# Designing a nanobody against urease subunit gamma

The target is urease subunit gamma from Haemophilus influenzae.

Target sequence: MHLTSREQEKLMLFLAGELAAKRKARGVKLNYPETIAYIASHLQEAARDGMSVAEVMQYGSTLLTVDDVMEGVAEMVHEVQIEATFPDGTKLVTVHNPIR

Starting nanobody, numbered sequentially: QVQLQESGGGLVQPGGSLRLSCAASGFTFKHYNMSWVRQAPGEGREWVSYINFDGDTTYYADSVKGRFTIARDNVKNTLYLLMDSLKSDDTAVYYCARFLGPNPEEFKLEEVDVWGQGTQVTVSS

The predicted pose of the binder on its target:
């Protein structure tokens, strides 16, 4: 199987996000890298599902509360950014302070 | 066009049950947190229940806890409220609401950006 570096990164992000989601579902509070992966992977799927840049940015702020993450993690996550393709081009989508 | 359309309301006796449905269209339903909100005659809107986008987190107002169940079907783009053990105090118009916050404990009704038309529930002997 021959994947580009970008394809490998997206696959790894998806797997990391799925692991974080399974941990969250069984009541584990997410650490910093799990939180980043959870948010970023959900943003990628939302973009793939056809949501606009504005909708994806809004979605990123609805995913996790402070109770879903380990103490201090919400303050450590200043932003989460992805690169995704939209009908009008490939763009960076940044969600600032996504945990509240 | 973004739409929420409620159904399933009606007249029921105390102790009875109803199931409300809300059909969603015009948006990616499975990526939105949703709520039920009710308004009794002469009163403001009251948060009833919340469910997050993938259905793994639910929340209930104390007045309905143990009697109401919120659920969603992300394949059929439908939100549900199963109401059991209904009381006269439950008489209200019930609204389906698209909620922009992560849960209603942290946010007020102004975090709802799309409302349904409402369905009347009347609990009377």
């Amino acid at each position: 199987m021959h994947l580009t570096s970008r394809e490998q990164e997206k696959l790894m992000l998806f797997l990391a996000g799925e692991l974080a989601a399974k941990r969250k579902a069984r009541g584990v509070k997410l650490n910093y890298p799990e939180t980043i992966a959870y948010i970023a992977s959900h943003l990628q799927e939302a973009a793939r599902d056809g949501m606009s840049v504005a909708e994806v940015m809004q979605y990123g702020s609805t995913l996790l509360t402070v109770d879903d993450v380990m103490e201090g993690v919400a303050e450590m996550v200043h932003e989460v950014q992805i690169e995704a393709t939209f009908p009008d081009g490939t763009k960076l989508v940044t969600v600032h302070n996504p945990i509240r | 066009q973004v739409q929420l359309q409620e159904s399933g309301g009606g007249l029921v006796q105390p102790g009875g049950s109803l199931r409300l449905s809300c059909a969603a269209s015009g948006f990616t339903f499975k990526h939105y947190n949703m709520s039920w909100v009710r308004q009794a005659p002469g009163e403001g809107r009251e948060w009833v229940s919340y469910i997050n986008f993938d259905g793994d987190t639910t929340y209930y107002a104390d007045s309905v806890k143990g009697r109401f169940t919120i659920a969603r079907d992300n394949v059929k783009n439908t939100l549900y409220l199963l109401m059991d053990s209904l009381k006269s105090d439950d008489t209200a118009v019930y609204y389906c609401a698209r909620f922009l916050g992560p849960n209603p404990e942290e946010f007020k009704l102004e975090e709802v950006d799309v409302w349904g038309q409402g369905t009347q529930v009347t609990v009377s002997s």

All structures and binding changes here come from a model's assessment of each variant's interface, not from measurement.

## CDR2 and CDR1

Binder Asn52 has no steady contact with the target. With Asn52→Trp, would you predict a stronger or weaker binder?

Result: Far weaker, in the prediction. The model can no longer place the nanobody with confidence. Perhaps there is no room for so large a ring beside binder Phe53.

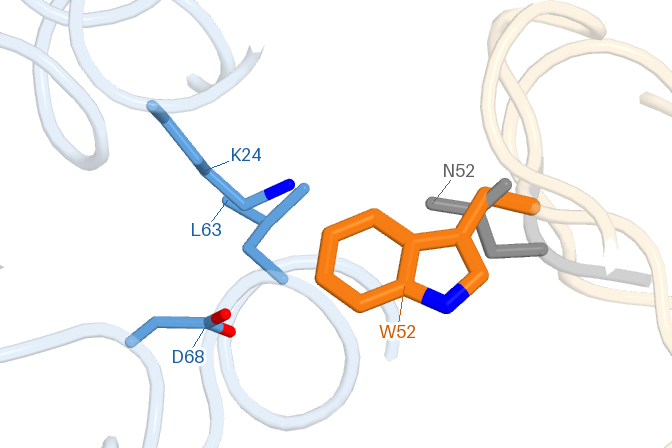
Asn52→Trp, with the old side chain gray, the new one orange, and target Lys24, Leu63 and Asp68 blue. The close-ups each come from a single predicted structure, whose polar contacts are dashed; the discussion ignores those that don't recur across predictions.

Binder Thr28 rests against target Met51. Is the Thr28→Leu variant expected to keep, gain or lose binding?

Result: It is expected to gain binding and becomes the best design so far. Leu28 touches target Asp49 as well as Met51, probably because its longer, nonpolar side chain covers more surface.

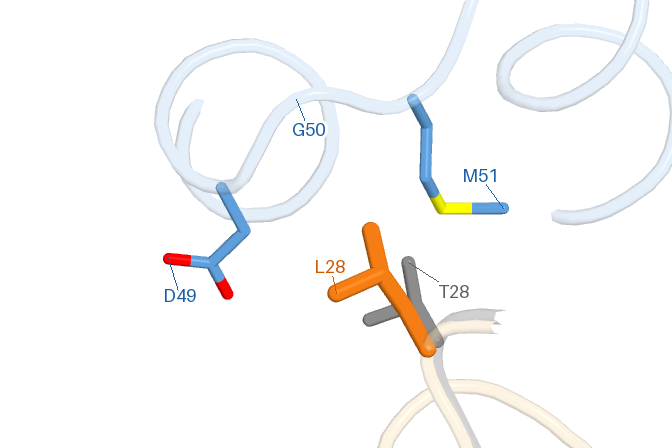
Thr28→Leu, with target Asp49, Gly50 and Met51.

## Along CDR3

Binder Gly101 grazes target Arg100, Asn103 lies against target Thr65, Glu105 sits near target Asp67, and Leu109 has no steady contact. How do Gly101→Ala, Asn103→Thr, Glu105→Lys and Leu109→Glu together alter predicted recognition?

Result: Predicted recognition improves, and all four are carried forward. Lys105 forms a salt bridge with target Asp67, Thr103 keeps the Thr65 contact, Ala101 brushes target Thr62 and Arg100, and Glu109 finds no partner. Binder Pro102 also reaches target Leu64. Turning charge repulsion into attraction plausibly helps, but no single substitution can be credited.

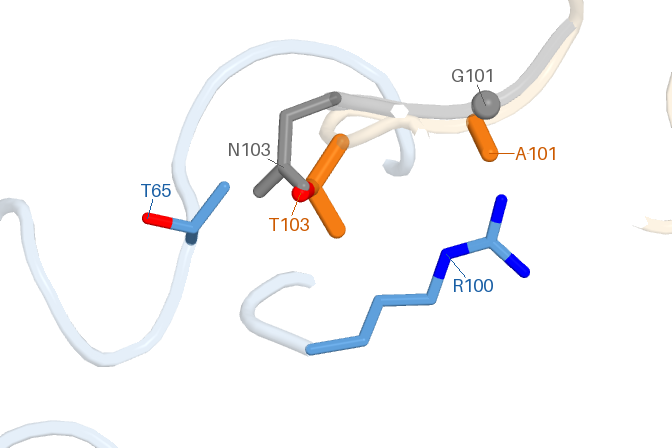
Asn103→Thr and Gly101→Ala, with target Thr65 and Arg100.

## Around the rings of CDR1 and CDR2

Binder His31 lies against target Ala46, Asp49, Met51 and Tyr59, hydrogen bonding to Asp49 and Tyr59. Does the His31→Tyr variant have less predicted affinity than the best design so far?

Result: No, predicted affinity is about the same, and His31 stays. Tyr31 trades the hydrogen bond to target Tyr59 for one to the backbone of target Glu45. Binder Leu100 gains a backbone hydrogen bond to target Gln58, while Leu28 loses target Met51. These changes may cancel.

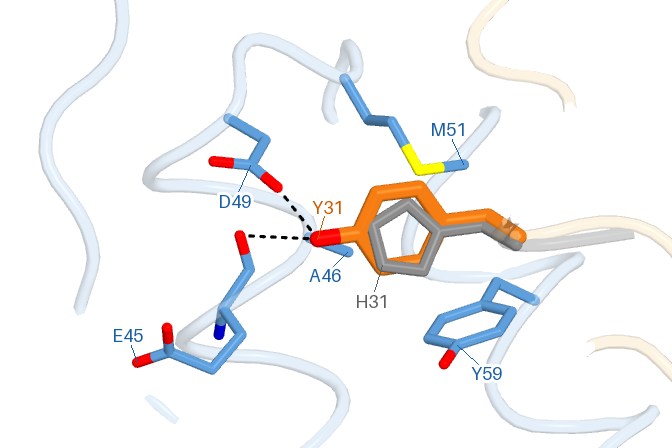
His31→Tyr, with target Glu45, Ala46, Asp49, Met51 and Tyr59.

Binder Asp54 only grazes target Tyr38. How would you rate Asp54→Ser for predicted binding?

Result: Slightly beneficial, as modelled, and it is carried forward. Ser54 has no steady partner on the target, so the contacts do not explain the gain.

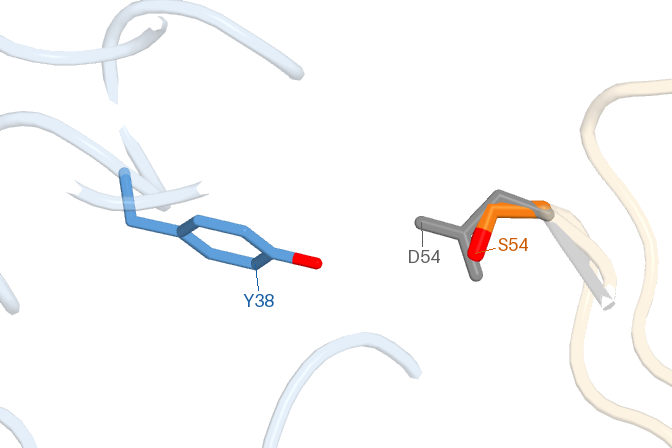
Asp54→Ser, with target Tyr38.

Binder Phe53 presses against target His42 and Leu63. Would you expect Phe53→Ala to give a stronger or weaker binder?

Result: Weaker, by prediction. Ala53 makes no lasting contact, and binder Asp56 loses its salt bridge to target Lys24. The ring probably supplies packing that nothing replaces here.

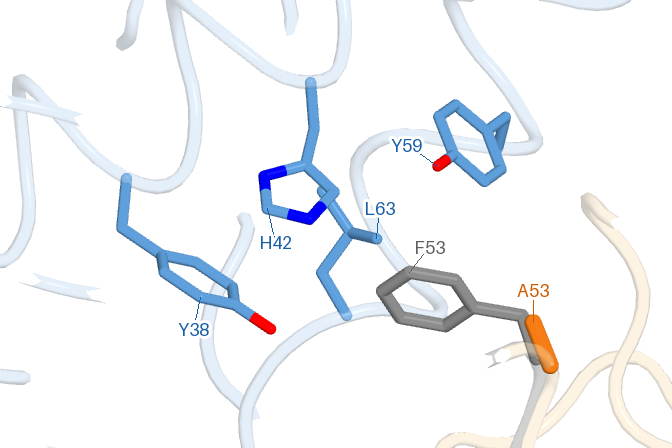
Phe53→Ala, with target Tyr38, His42, Tyr59 and Leu63.

## CDR3 and its neighbouring loops

Binder Glu111 forms a salt bridge with target Arg100. Should we expect Glu111→Asp to keep, gain or lose binding?

Result: It is predicted to keep it, and Glu111 stays. The shorter aspartate loses the bridge. Binder Leu100 also loses its backbone hydrogen bond to target Arg100, and Pro102 its contact with target Leu64, so these contacts appear dispensable here.

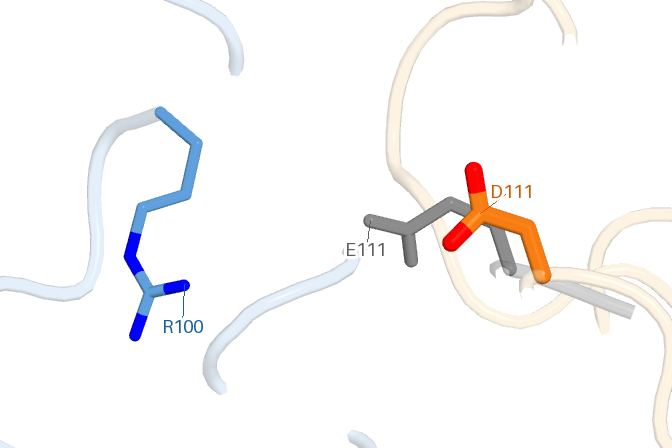
Glu111→Asp, with target Arg100.

Binder Asn33, in CDR1, hydrogen bonds to the backbone of target Thr62, and Asp56, in CDR2, pairs with target Lys24. Binder Leu100 contacts target Gln58 and Arg100, while Pro102 nestles against target Thr62, Leu64, Thr65 and Arg100. What do Asn33→Leu, Asp56→Glu, Leu100→Lys and Pro102→Lys do to modelled recognition?

Result: Modelled recognition becomes far worse, with no reliable placement of the binder. Two lysines near target Arg100 could repel it, and leucine cannot make a side-chain hydrogen bond, but the causes cannot be separated.

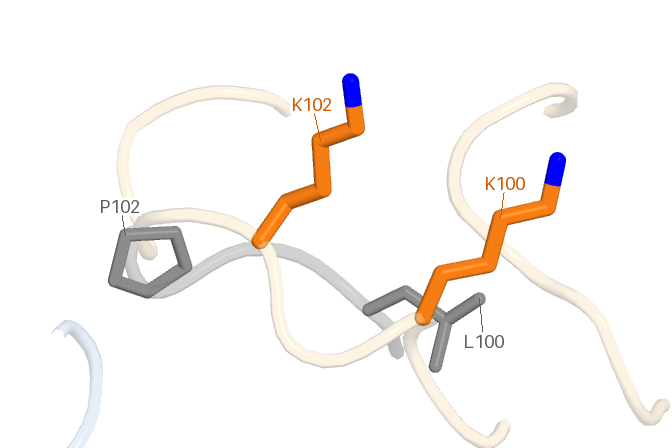
Pro102→Lys and Leu100→Lys, with the old binder laid onto the new pose.

Binder His31 hydrogen bonds to target Asp49 and Tyr59, Phe53 touches target His42 and Leu63, Thr103 meets target Thr65, and Glu110 has no steady contact. Do His31→Tyr, Phe53→Ala, Thr103→Ser and Glu110→Ser lower predicted affinity?

Result: No, it is predicted to stay about level, and the variant is set aside. Tyr31 adds packing and a hydrogen bond at target Glu45, Ser103 only skims Thr65, and Ala53 and Ser110 lack partners. Binder Tyr32 loses target Met51, and the salt bridges of binder Asp56 and Lys105 disappear. The other substitutions apparently offset the missing Phe53 ring, though how is unclear.

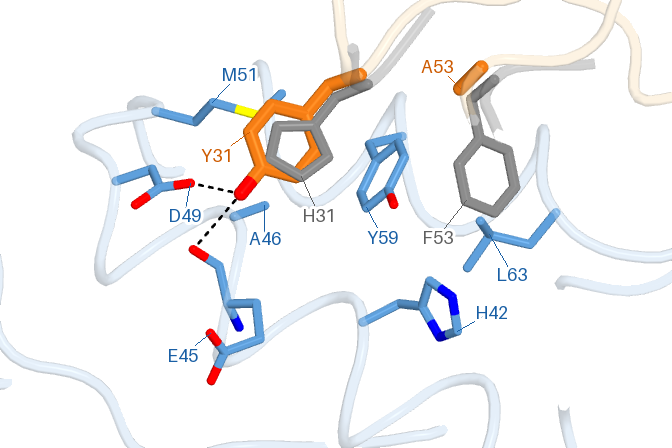
His31→Tyr and Phe53→Ala, with target residues including His42, Glu45, Asp49 and Leu63.

## The CDR3 stretch from 100 to 103

Binder Thr103 sits against target Thr65. How would you judge Thr103→Trp as a change to predicted binding?

Result: Neutral, according to the model, and Thr103 stays. Trp103 only brushes Thr65, and several CDR3 contacts go, including the Lys105 salt bridge, while binder Thr57 gains a hydrogen bond to target Lys24. The position seems tolerant of size.

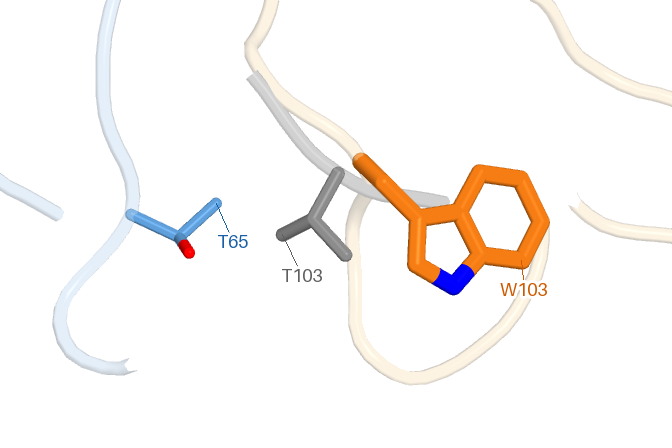
Thr103→Trp, with target Thr65.

Binder Leu100 leans on target Gln58, and its backbone hydrogen bonds to target Arg100. Would you predict stronger or weaker binding with Leu100→Tyr?

Result: Weaker, as computed. Tyr100 merely grazes target Gln58, Thr62 and Arg100. Binder Pro102 loses target Leu64 and Arg100, and Lys105 its salt bridge, although CDR1 and CDR2 gain contacts. The bulkier ring may unseat CDR3.

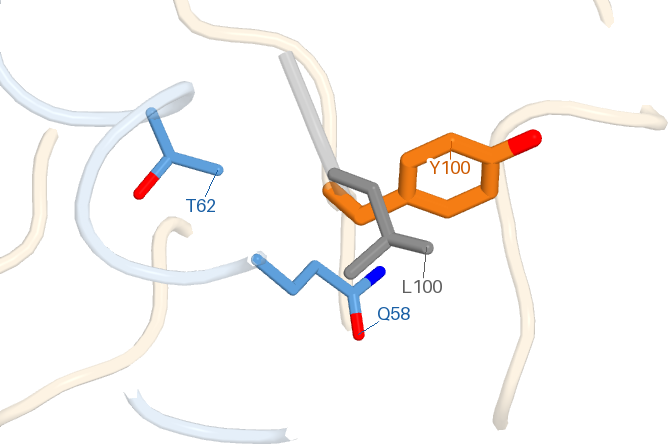
Leu100→Tyr, with target Gln58 and Thr62.

## Across the three loops

Binder His31 bonds to target Asp49 and Tyr59, Phe53 meets target His42 and Leu63, Glu109 has no steady partner, and Glu111 pairs with target Arg100. How do His31→Tyr, Phe53→His, Glu109→Asp and Glu111→Asp affect predicted recognition?

Result: Predicted recognition worsens. Tyr31 bonds to the backbone of target Glu45, His53 keeps only Leu63, and neither aspartate holds a contact. Thinner packing and lost links to target Arg100 may add up, but the cause is not isolated.

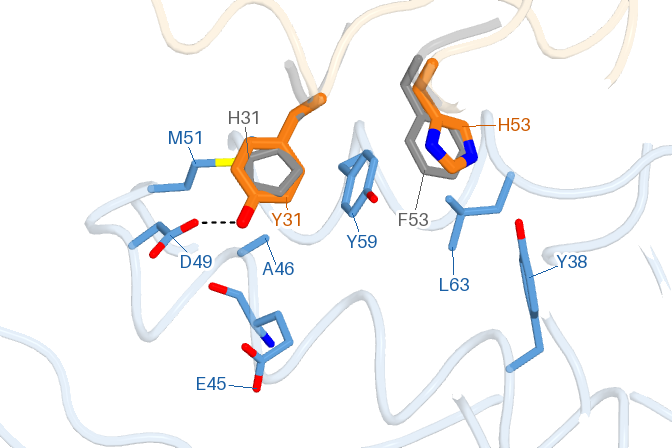
His31→Tyr and Phe53→His, with target residues including Glu45, Asp49, Tyr59 and Leu63.

Binder His31, Phe53 and Glu111 start with those same contacts, and Glu110 with none. Do His31→Tyr, Phe53→Ala, Glu110→Ser and Glu111→Asp leave less predicted affinity than the best design so far?

Result: Yes, predicted affinity falls. Tyr31 again reaches target Glu45, but the other new side chains make no steady contact. Binder Asp56 loses target Lys24, and Leu100 its bond to target Arg100. This is consistent with Phe53→Ala alone.

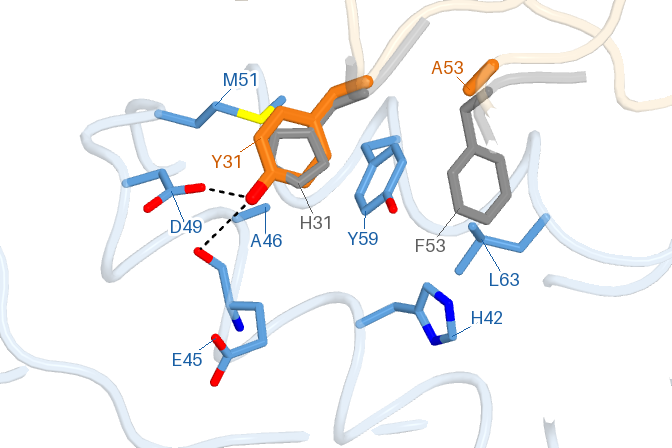
His31→Tyr and Phe53→Ala, with target residues including His42, Glu45, Tyr59 and Leu63.

From the same starting contacts, with binder Thr103 against target Thr65, how would you rate His31→Tyr, Phe53→His, Thr103→Ser and Glu111→Asp for predicted binding?

Result: Most likely neutral, by prediction, and none is kept. Tyr31 both touches and bonds to target Glu45, His53 meets target Tyr59 and Leu63, Ser103 skims Thr65, and Asp111 has no partner. Both Tyr31 combinations that hold level share Ser103 and packing against target Glu45, though Ser103 is not tested alone.

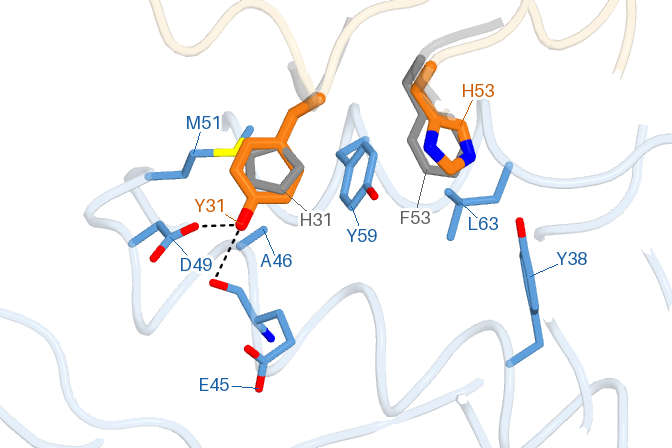
His31→Tyr and Phe53→His, with target residues including Tyr38, Glu45, Tyr59 and Leu63.

## CDR3 at Pro102

Binder Pro102 fits against target Thr62, Leu64, Thr65 and Arg100. With Pro102→Thr, would you expect a stronger or weaker binder?

Result: Weaker, in the model. Thr102 keeps all those partners but Arg100. Binder Leu100 loses target Gln58 and Arg100, and Glu111 its salt bridge, despite added contacts in CDR1 and CDR2. Proline's rigid ring probably holds CDR3 in shape.

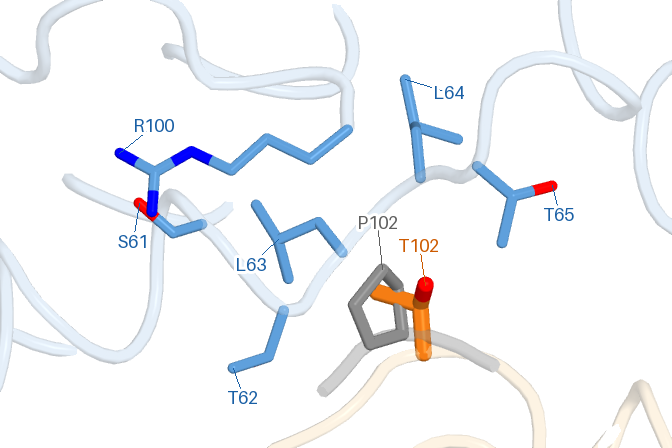
Pro102→Thr, with target Ser61 through Thr65 and Arg100.

## The whole interface

The best design overall is: QVQLQESGGGLVQPGGSLRLSCAASGFLFKHYNMSWVRQAPGEGREWVSYINFSGDTTYYADSVKGRFTIARDNVKNTLYLLMDSLKSDDTAVYYCARFLAPTPKEFKEEEVDVWGQGTQVTVSS

It carries Thr28→Leu, Asp54→Ser, Gly101→Ala, Asn103→Thr, Glu105→Lys and Leu109→Glu. Its interface is confidently modelled, and its predicted binding is far better than the starting design's.

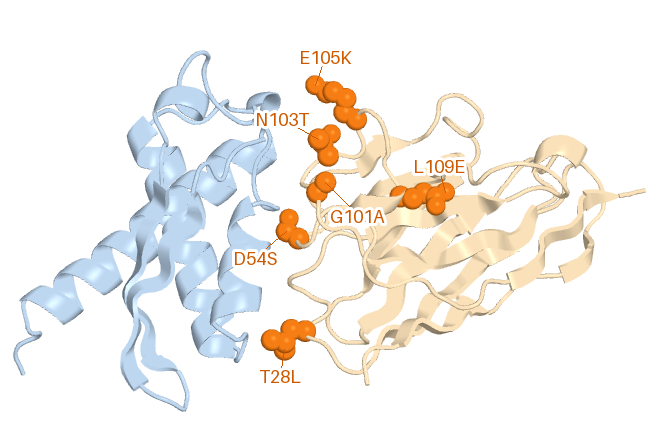
The final complex, with the target pale blue, the binder pale orange and the substituted side chains as orange spheres.

In CDR1, the predictions favor leucine at binder position 28, against target Asp49 and Met51, and accept histidine or tyrosine as the hydrogen-bonding ring at 31. In CDR2, they favor phenylalanine at 53, against target His42 and Leu63, although some combinations tolerate its loss, and slightly prefer serine to aspartate at 54.

In CDR3, they favor leucine at 100 beside target Gln58 and proline at 102 against target Thr62, Leu64, Thr65 and Arg100. Lysine at 105, opposite target Asp67, is supported only as part of a group, while binder positions 103 and 111 tolerate the single substitutions tried. The predictions argue against tryptophan at 52, alanine alone at 53, tyrosine at 100, threonine at 102, and the combination that puts lysines at 100 and 102.